Q: How does an antibody grip a patch where acidic side chains lie close to a lysine, a tyrosine and a few nonpolar groups? That is the problem posed by this site on the EfeO-type cupredoxin-like domain-containing protein of Mycolicibacterium psychrotolerans.

The target sequence is MNKSGSFWAAVCLVATAATACGWASTSGTAGADAATVTIASMHYGPPVTVPPGARIAVTNNDSVEHSVTSDAANAFTVDVDGNQQGAFTAPSAPGEYTFHCKYHPAMHGTLIVK

The starting antibody Fv is VH: DVQLKQSGPGLVQPSQSLSITCTVSGFSLTDNRVHWVRQSPGKGLEWLGVIKEKGGTKYNAAFISRLTISKDNSKSQVFFKMNSLQANDTGIYYCGRESDTTAMDYWGQGTSVTVSS VL: DIQMTQTTSSLSASLGDRVTISCRASQDILNALNWYQQKPDGTVKLLIYYANKLASGVPSRFSGSGSGTDYSLTISNLEQEDIATYFCQQYFSSTYTFGGGTKLEIK

A: It has to complement both charge and shape. Nothing here comes from a binding experiment: every structure and outcome is a model's prediction. Numbering is sequential along each chain, and residues without a heavy-chain or light-chain label belong to the target.

E65 and D79 sit on strands, while M42, D81 and the stretch from K102 to P105 lie in loops. Initially, basic heavy-chain residues meet the acids, and light-chain aromatics rest on the loops. Each step is compared with the parent sequence, the best design so far.

Q: What happens with heavy-chain R33K and E98R? The CDR-H1 arginine forms salt bridges with E65 and D79, hydrogen-bonds to Y103 and sits near the like charge of K102. The glutamate only grazes Y103.

A: The pair is disfavored by the calculation, and no reliable binding arrangement emerges. Extra positive charge near K102 may be unwelcome, but the swaps cannot be judged separately.

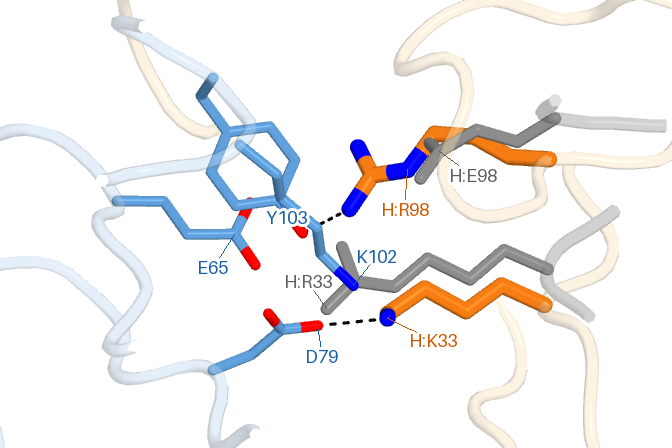
Heavy-chain R33K and E98R are shown with E65, D79, K102 and Y103, with old side chains gray, new ones orange and target residues blue. Dashes in these pictures mark polar contacts in a single prediction; the text follows the consensus of the predictions, so the two can differ.

Q: And light-chain Y91W, where the CDR-L3 tyrosine lies against Y103?

A: The calculation strongly disfavors it and cannot place the antibody with confidence. The larger ring probably lacks room beside Y103.

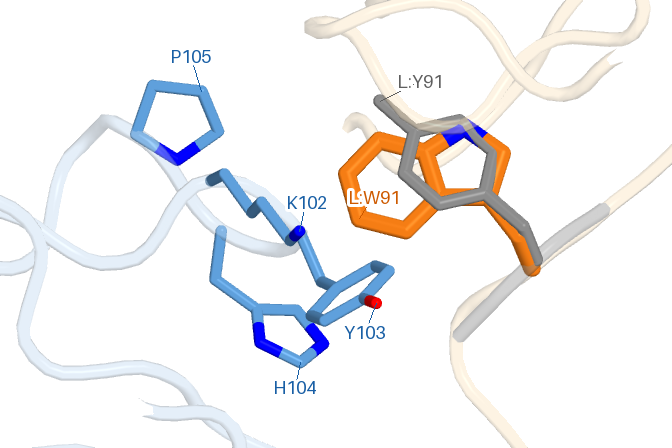
Light-chain Y91W is laid onto the parent's pose near K102, Y103, H104 and P105.

Q: Heavy-chain D100 brushes K102, and light-chain S93 brushes V64. How do heavy-chain D100N and light-chain S93A fare together?

A: The calculation is indifferent, so the parent stays. Both new residues keep those faint contacts. The pose shifts, bringing light-chain S94 against E65 and Y103 while light-chain F92 leaves V64, and these changes may offset each other.

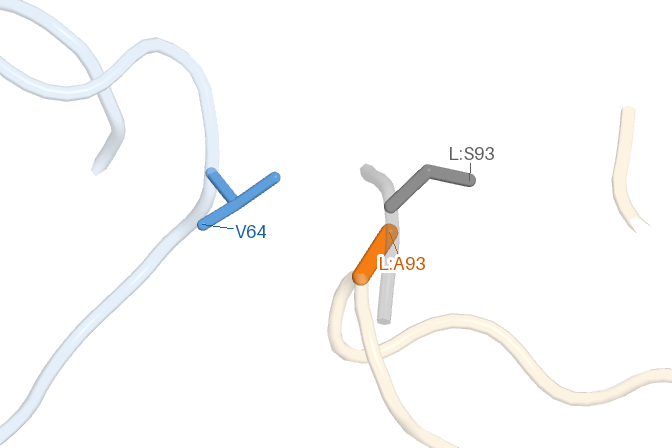
Light-chain S93A is shown beside V64.

Q: Light-chain F92 nestles against M42, V64 and H104. What about F92W there?

A: It is heavily disfavored, with no trustworthy pose. As at the neighboring position, tryptophan may be too bulky.

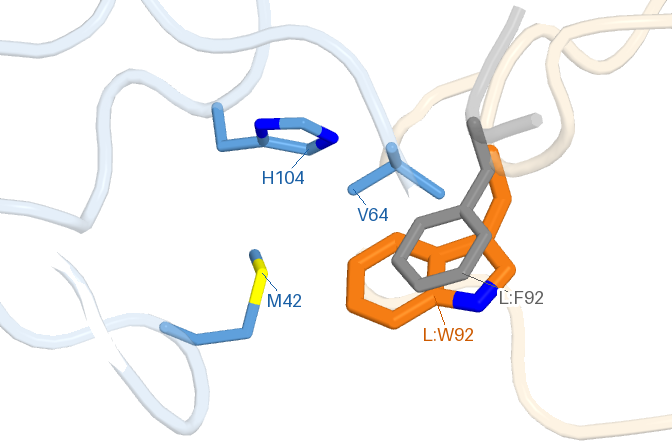
Light-chain F92W is shown with M42, V64 and H104.

Q: Suppose heavy-chain R33K comes with light-chain Y91S. That changes the arginine spanning E65, D79 and Y103, and the tyrosine resting on Y103.

A: This step is strongly favored by the calculation, and both swaps enter the parent sequence. The lysine keeps the D79 salt bridge, still near K102, but gives up E65 and Y103. The serine just skims Y103. Light-chain S94 settles against E65, light-chain F92 leaves V64, and light-chain Y50 moves its hydrogen bond from the backbone of A106 to that of K102. Less bulk around Y103 may allow better seating, though neither swap can take the credit alone.

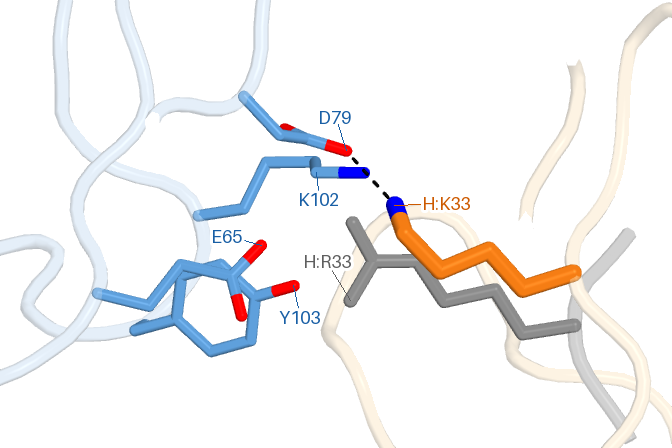
Heavy-chain R33K is shown with E65, D79, K102 and Y103.

Q: In CDR-H3, heavy-chain T102 leans on the target's K102 and Y103. What does heavy-chain T102P do?

A: The calculation favors it, and it is carried forward. Proline touches the same residues, so new contacts do not explain the gain. Its ring may stiffen the loop in a suitable shape while offering a nonpolar surface.

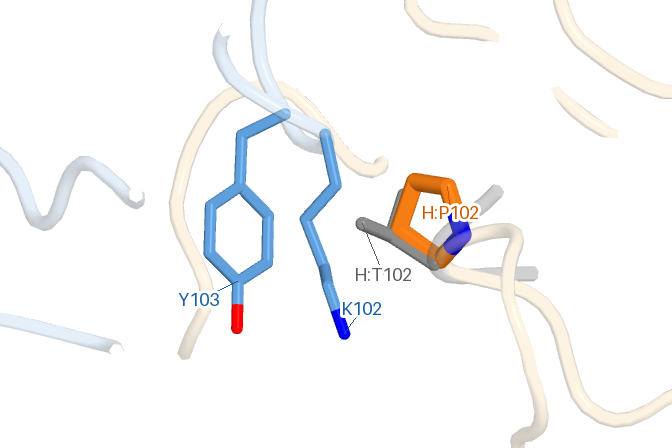
Heavy-chain T102P is shown against the target's K102 and Y103.

Q: How about heavy-chain K33Y with D100Q? The lysine pairs with D79 near K102, and the aspartate has only a glancing contact with K102.

A: That combination is disfavored. The tyrosine hydrogen-bonds to D79 and K102 and lies against the latter, while the glutamine grazes N74. Heavy-chain K52 loses its salt bridge to D81, and heavy-chain E53 moves away from D79. Hydrogen bonds may be a poor substitute for a positive charge facing D79.

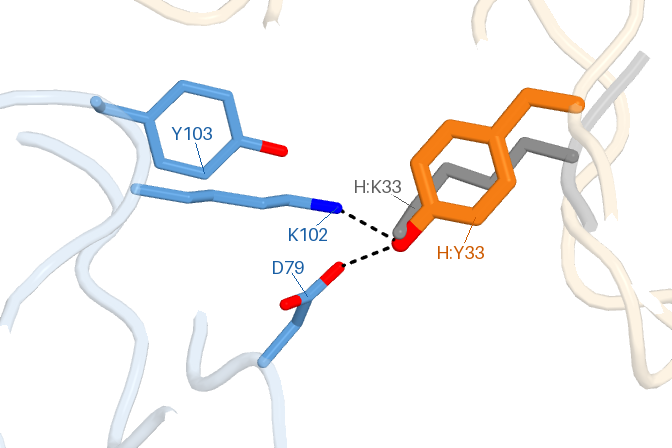
Heavy-chain K33Y is shown with D79, K102 and Y103.

Q: Take heavy-chain E98N with light-chain S94R. The glutamate lightly touches K102 and Y103. The serine hydrogen-bonds to E65 and fits against both it and Y103.

A: The calculation disfavors this step. Neither replacement holds a steady contact, and the salt bridge from heavy-chain K58 to E65 disappears. Arginine might seem a natural partner for E65, but it may not fit where serine does. Removing an acid near K102 could also contribute.

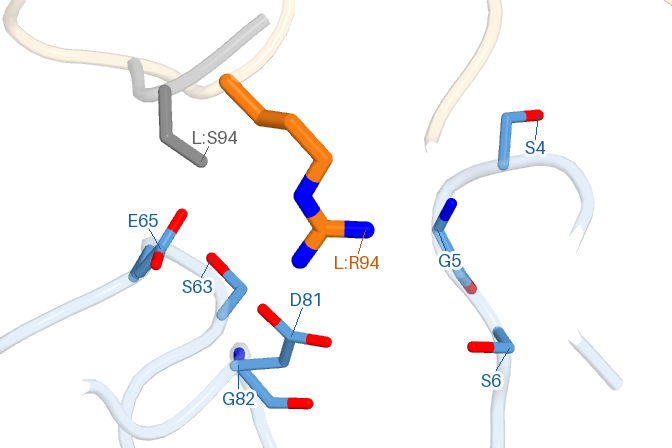
Light-chain S94R is shown with target residues including S63, E65, D81 and G82.

Q: What of heavy-chain K52L and light-chain S91A? The CDR-H2 lysine bridges to E65 and D81, while the serine skims Y103.

A: Together they are disfavored by a wide margin. Leucine finds no lasting contact, and alanine still skims Y103. Heavy-chain K33 gains a hydrogen bond to Y103, but light-chain S94 loses its hydrogen bond to E65 and its fit against Y103. Stripping a positive charge from the acidic patch is the likeliest cause, although the alanine may share it.

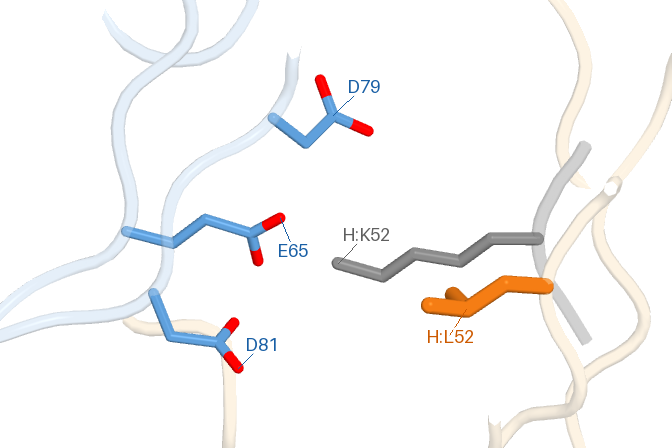
Heavy-chain K52L is shown with E65, D79 and D81.

Q: And heavy-chain D100Q alone, replacing the aspartate that brushes K102?

A: It is neither favored nor disfavored, and is not kept. Glutamine makes only faint contact with N74 and K102. This suggests that heavy-chain K33Y caused the loss when the two were paired.

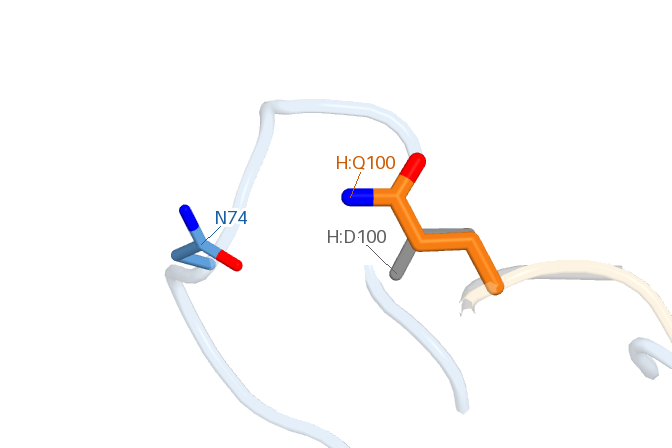
Heavy-chain D100Q is shown near N74.

Q: Light-chain S93 has no steady contact in this parent. Does S93T matter there?

A: The calculation sees essentially no difference, and serine stays. Threonine just reaches V64, apparently too lightly to count.

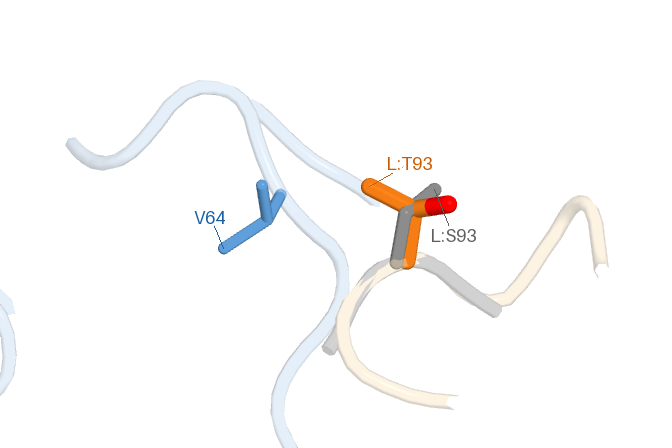
Light-chain S93T is shown near V64.

Q: Consider light-chain Y50V and S91L. The CDR-L2 tyrosine covers P105 and hydrogen-bonds to the K102 backbone, and the serine skims Y103.

A: They come out disfavored. Valine keeps the P105 contact but cannot make the hydrogen bond. Leucine presses on Y103, the pose shifts, and heavy-chain E98 gains a hydrogen bond to Y103. Light-chain S94, however, lets go of E65 and Y103. The added contacts seem not to repay those losses.

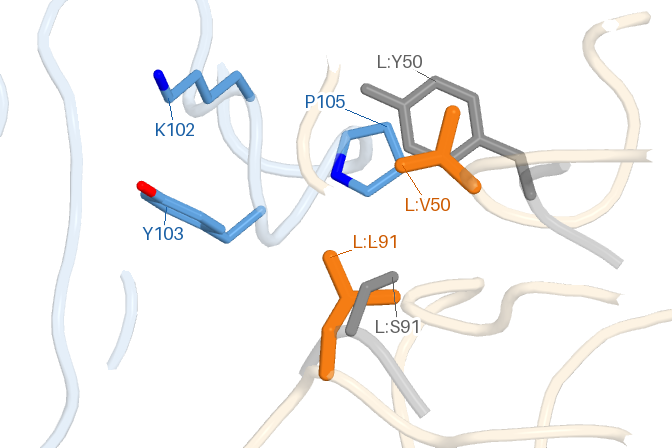
Light-chain Y50V and S91L are shown with K102, Y103 and P105.

Q: What if light-chain S91L is paired with light-chain A32V in CDR-L1? Both original residues sit at the edge of Y103.

A: The calculation disfavors that sharply. Valine lies against Y103, while leucine only grazes it. Hydrogen bonds form from heavy-chain E98 to Y103 and from light-chain Y96 to E65, yet light-chain S94 again loses both partners. Crowding around Y103 plausibly dislodges it.

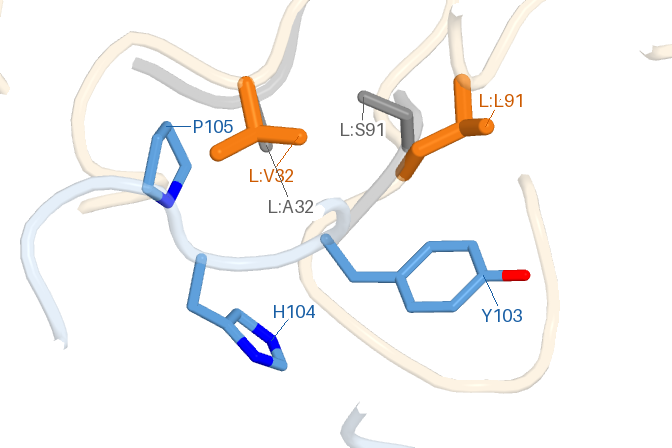
Light-chain A32V and S91L are shown with Y103, H104 and P105.

Q: Light-chain L30 has a slight contact with M42, and light-chain Y96 with Y103. How do light-chain L30P and Y96W do?

A: This pair is disfavored. Proline brushes P105 and A106 instead of M42, tryptophan has no stable contact, and light-chain S94 detaches from E65 and Y103. Either swap could be disturbing how CDR-L3 sits.

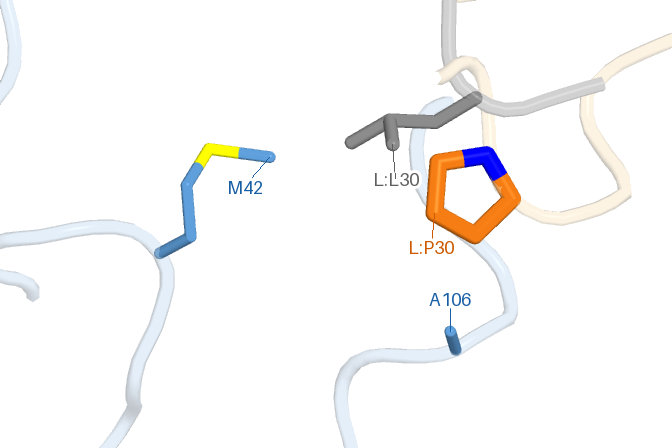
Light-chain L30P is shown with M42 and A106.

Q: What about heavy-chain Y59F with light-chain Y50H? The first tyrosine makes no steady contact, while the second engages P105 and the K102 backbone.

A: The parent is favored over this variant. Phenylalanine also stays clear of the target. Histidine keeps P105 but loses the backbone hydrogen bond, as valine did. That points to the tyrosine's reach and hydroxyl, though neither replacement is tested alone.

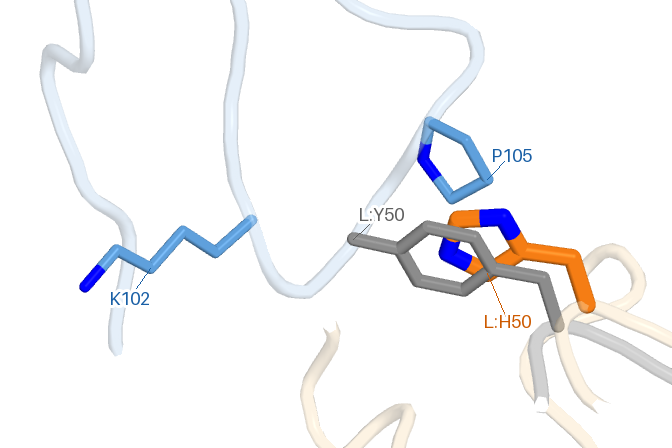
Light-chain Y50H is shown with K102 and P105.

Q: Now take heavy-chain D100Q with light-chain F92T. The aspartate brushes K102. The phenylalanine rests on M42 and H104, and its backbone hydrogen-bonds to H104.

A: The step is favored by the calculation, and both swaps join the parent sequence. Glutamine settles on A73, while threonine only lightly meets E65, Y103 and H104. Light-chain S93 now lies against E65, and light-chain S94 trades its packing there for a backbone hydrogen bond. Heavy-chain K54 reaches the backbone of A87, while heavy-chain K52 releases D81.

Since the glutamine alone changed little, the threonine probably drives the gain, perhaps by letting CDR-L3 approach E65. The swaps may also cooperate.

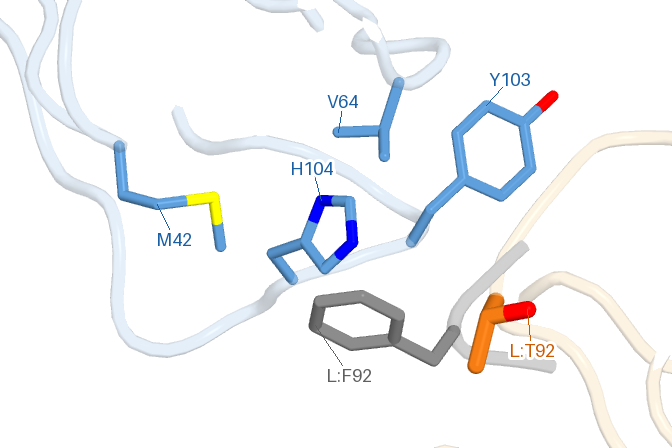
Light-chain F92T is shown with M42, V64, Y103 and H104.

Q: With light-chain S93 now against E65, what does light-chain S93T do?

A: Here it is strongly disfavored. Threonine makes no steady contact, and the pose shifts. Light-chain T92 gains a backbone hydrogen bond to H104, and light-chain S94 returns to packing against E65 but loses its backbone bond there. The heavy-chain contacts with A73 and A87 vanish. A methyl group tolerated at a loose position apparently does not fit once that position is snug.

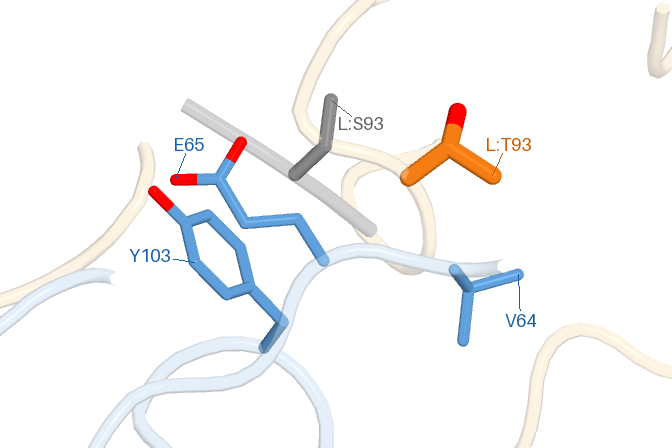
Light-chain S93T is shown with V64, E65 and Y103.

Q: Which design is best overall?

A: The one with heavy-chain R33K, D100Q and T102P and light-chain Y91S and F92T. The calculation favors it greatly over the start and models its interface with confidence.

Its sequence is VH: DVQLKQSGPGLVQPSQSLSITCTVSGFSLTDNKVHWVRQSPGKGLEWLGVIKEKGGTKYNAAFISRLTISKDNSKSQVFFKMNSLQANDTGIYYCGRESQTPAMDYWGQGTSVTVSS VL: DIQMTQTTSSLSASLGDRVTISCRASQDILNALNWYQQKPDGTVKLLIYYANKLASGVPSRFSGSGSGTDYSLTISNLEQEDIATYFCQQSTSSTYTFGGGTKLEIK

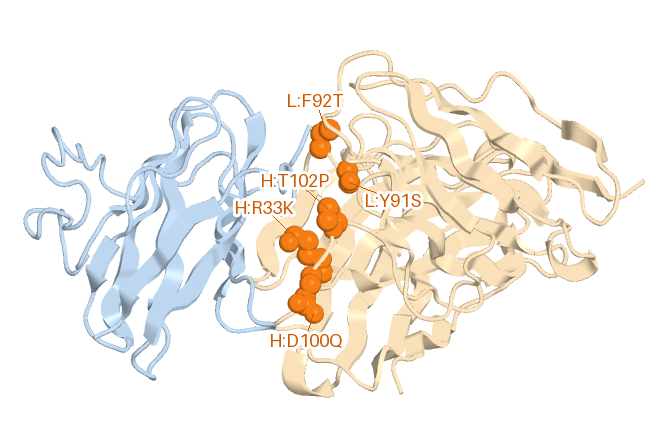
The final complex is shown with the target pale blue, the binder pale orange and the side chains that differ from the start as orange spheres.

Q: What does this target want from a binder?

A: The predictions favor positive charges facing its acids: heavy-chain K33 at D79, heavy-chain K52 at E65 and D79, and heavy-chain K58 at E65 and D81. The target's K102 is met by an acid, heavy-chain E98, and its backbone by light-chain Y50, which also covers P105. Heavy-chain P102 supplies a rigid nonpolar surface against K102 and Y103.

In CDR-L3, the predictions favor small polar side chains from light-chain positions 91 to 94, with the serines at 93 and 94 fitted closely to E65. They argue against tryptophan in that loop, added bulk around Y103, branching at light-chain position 93 once it meets E65, and neutral replacements for the lysines facing the acids.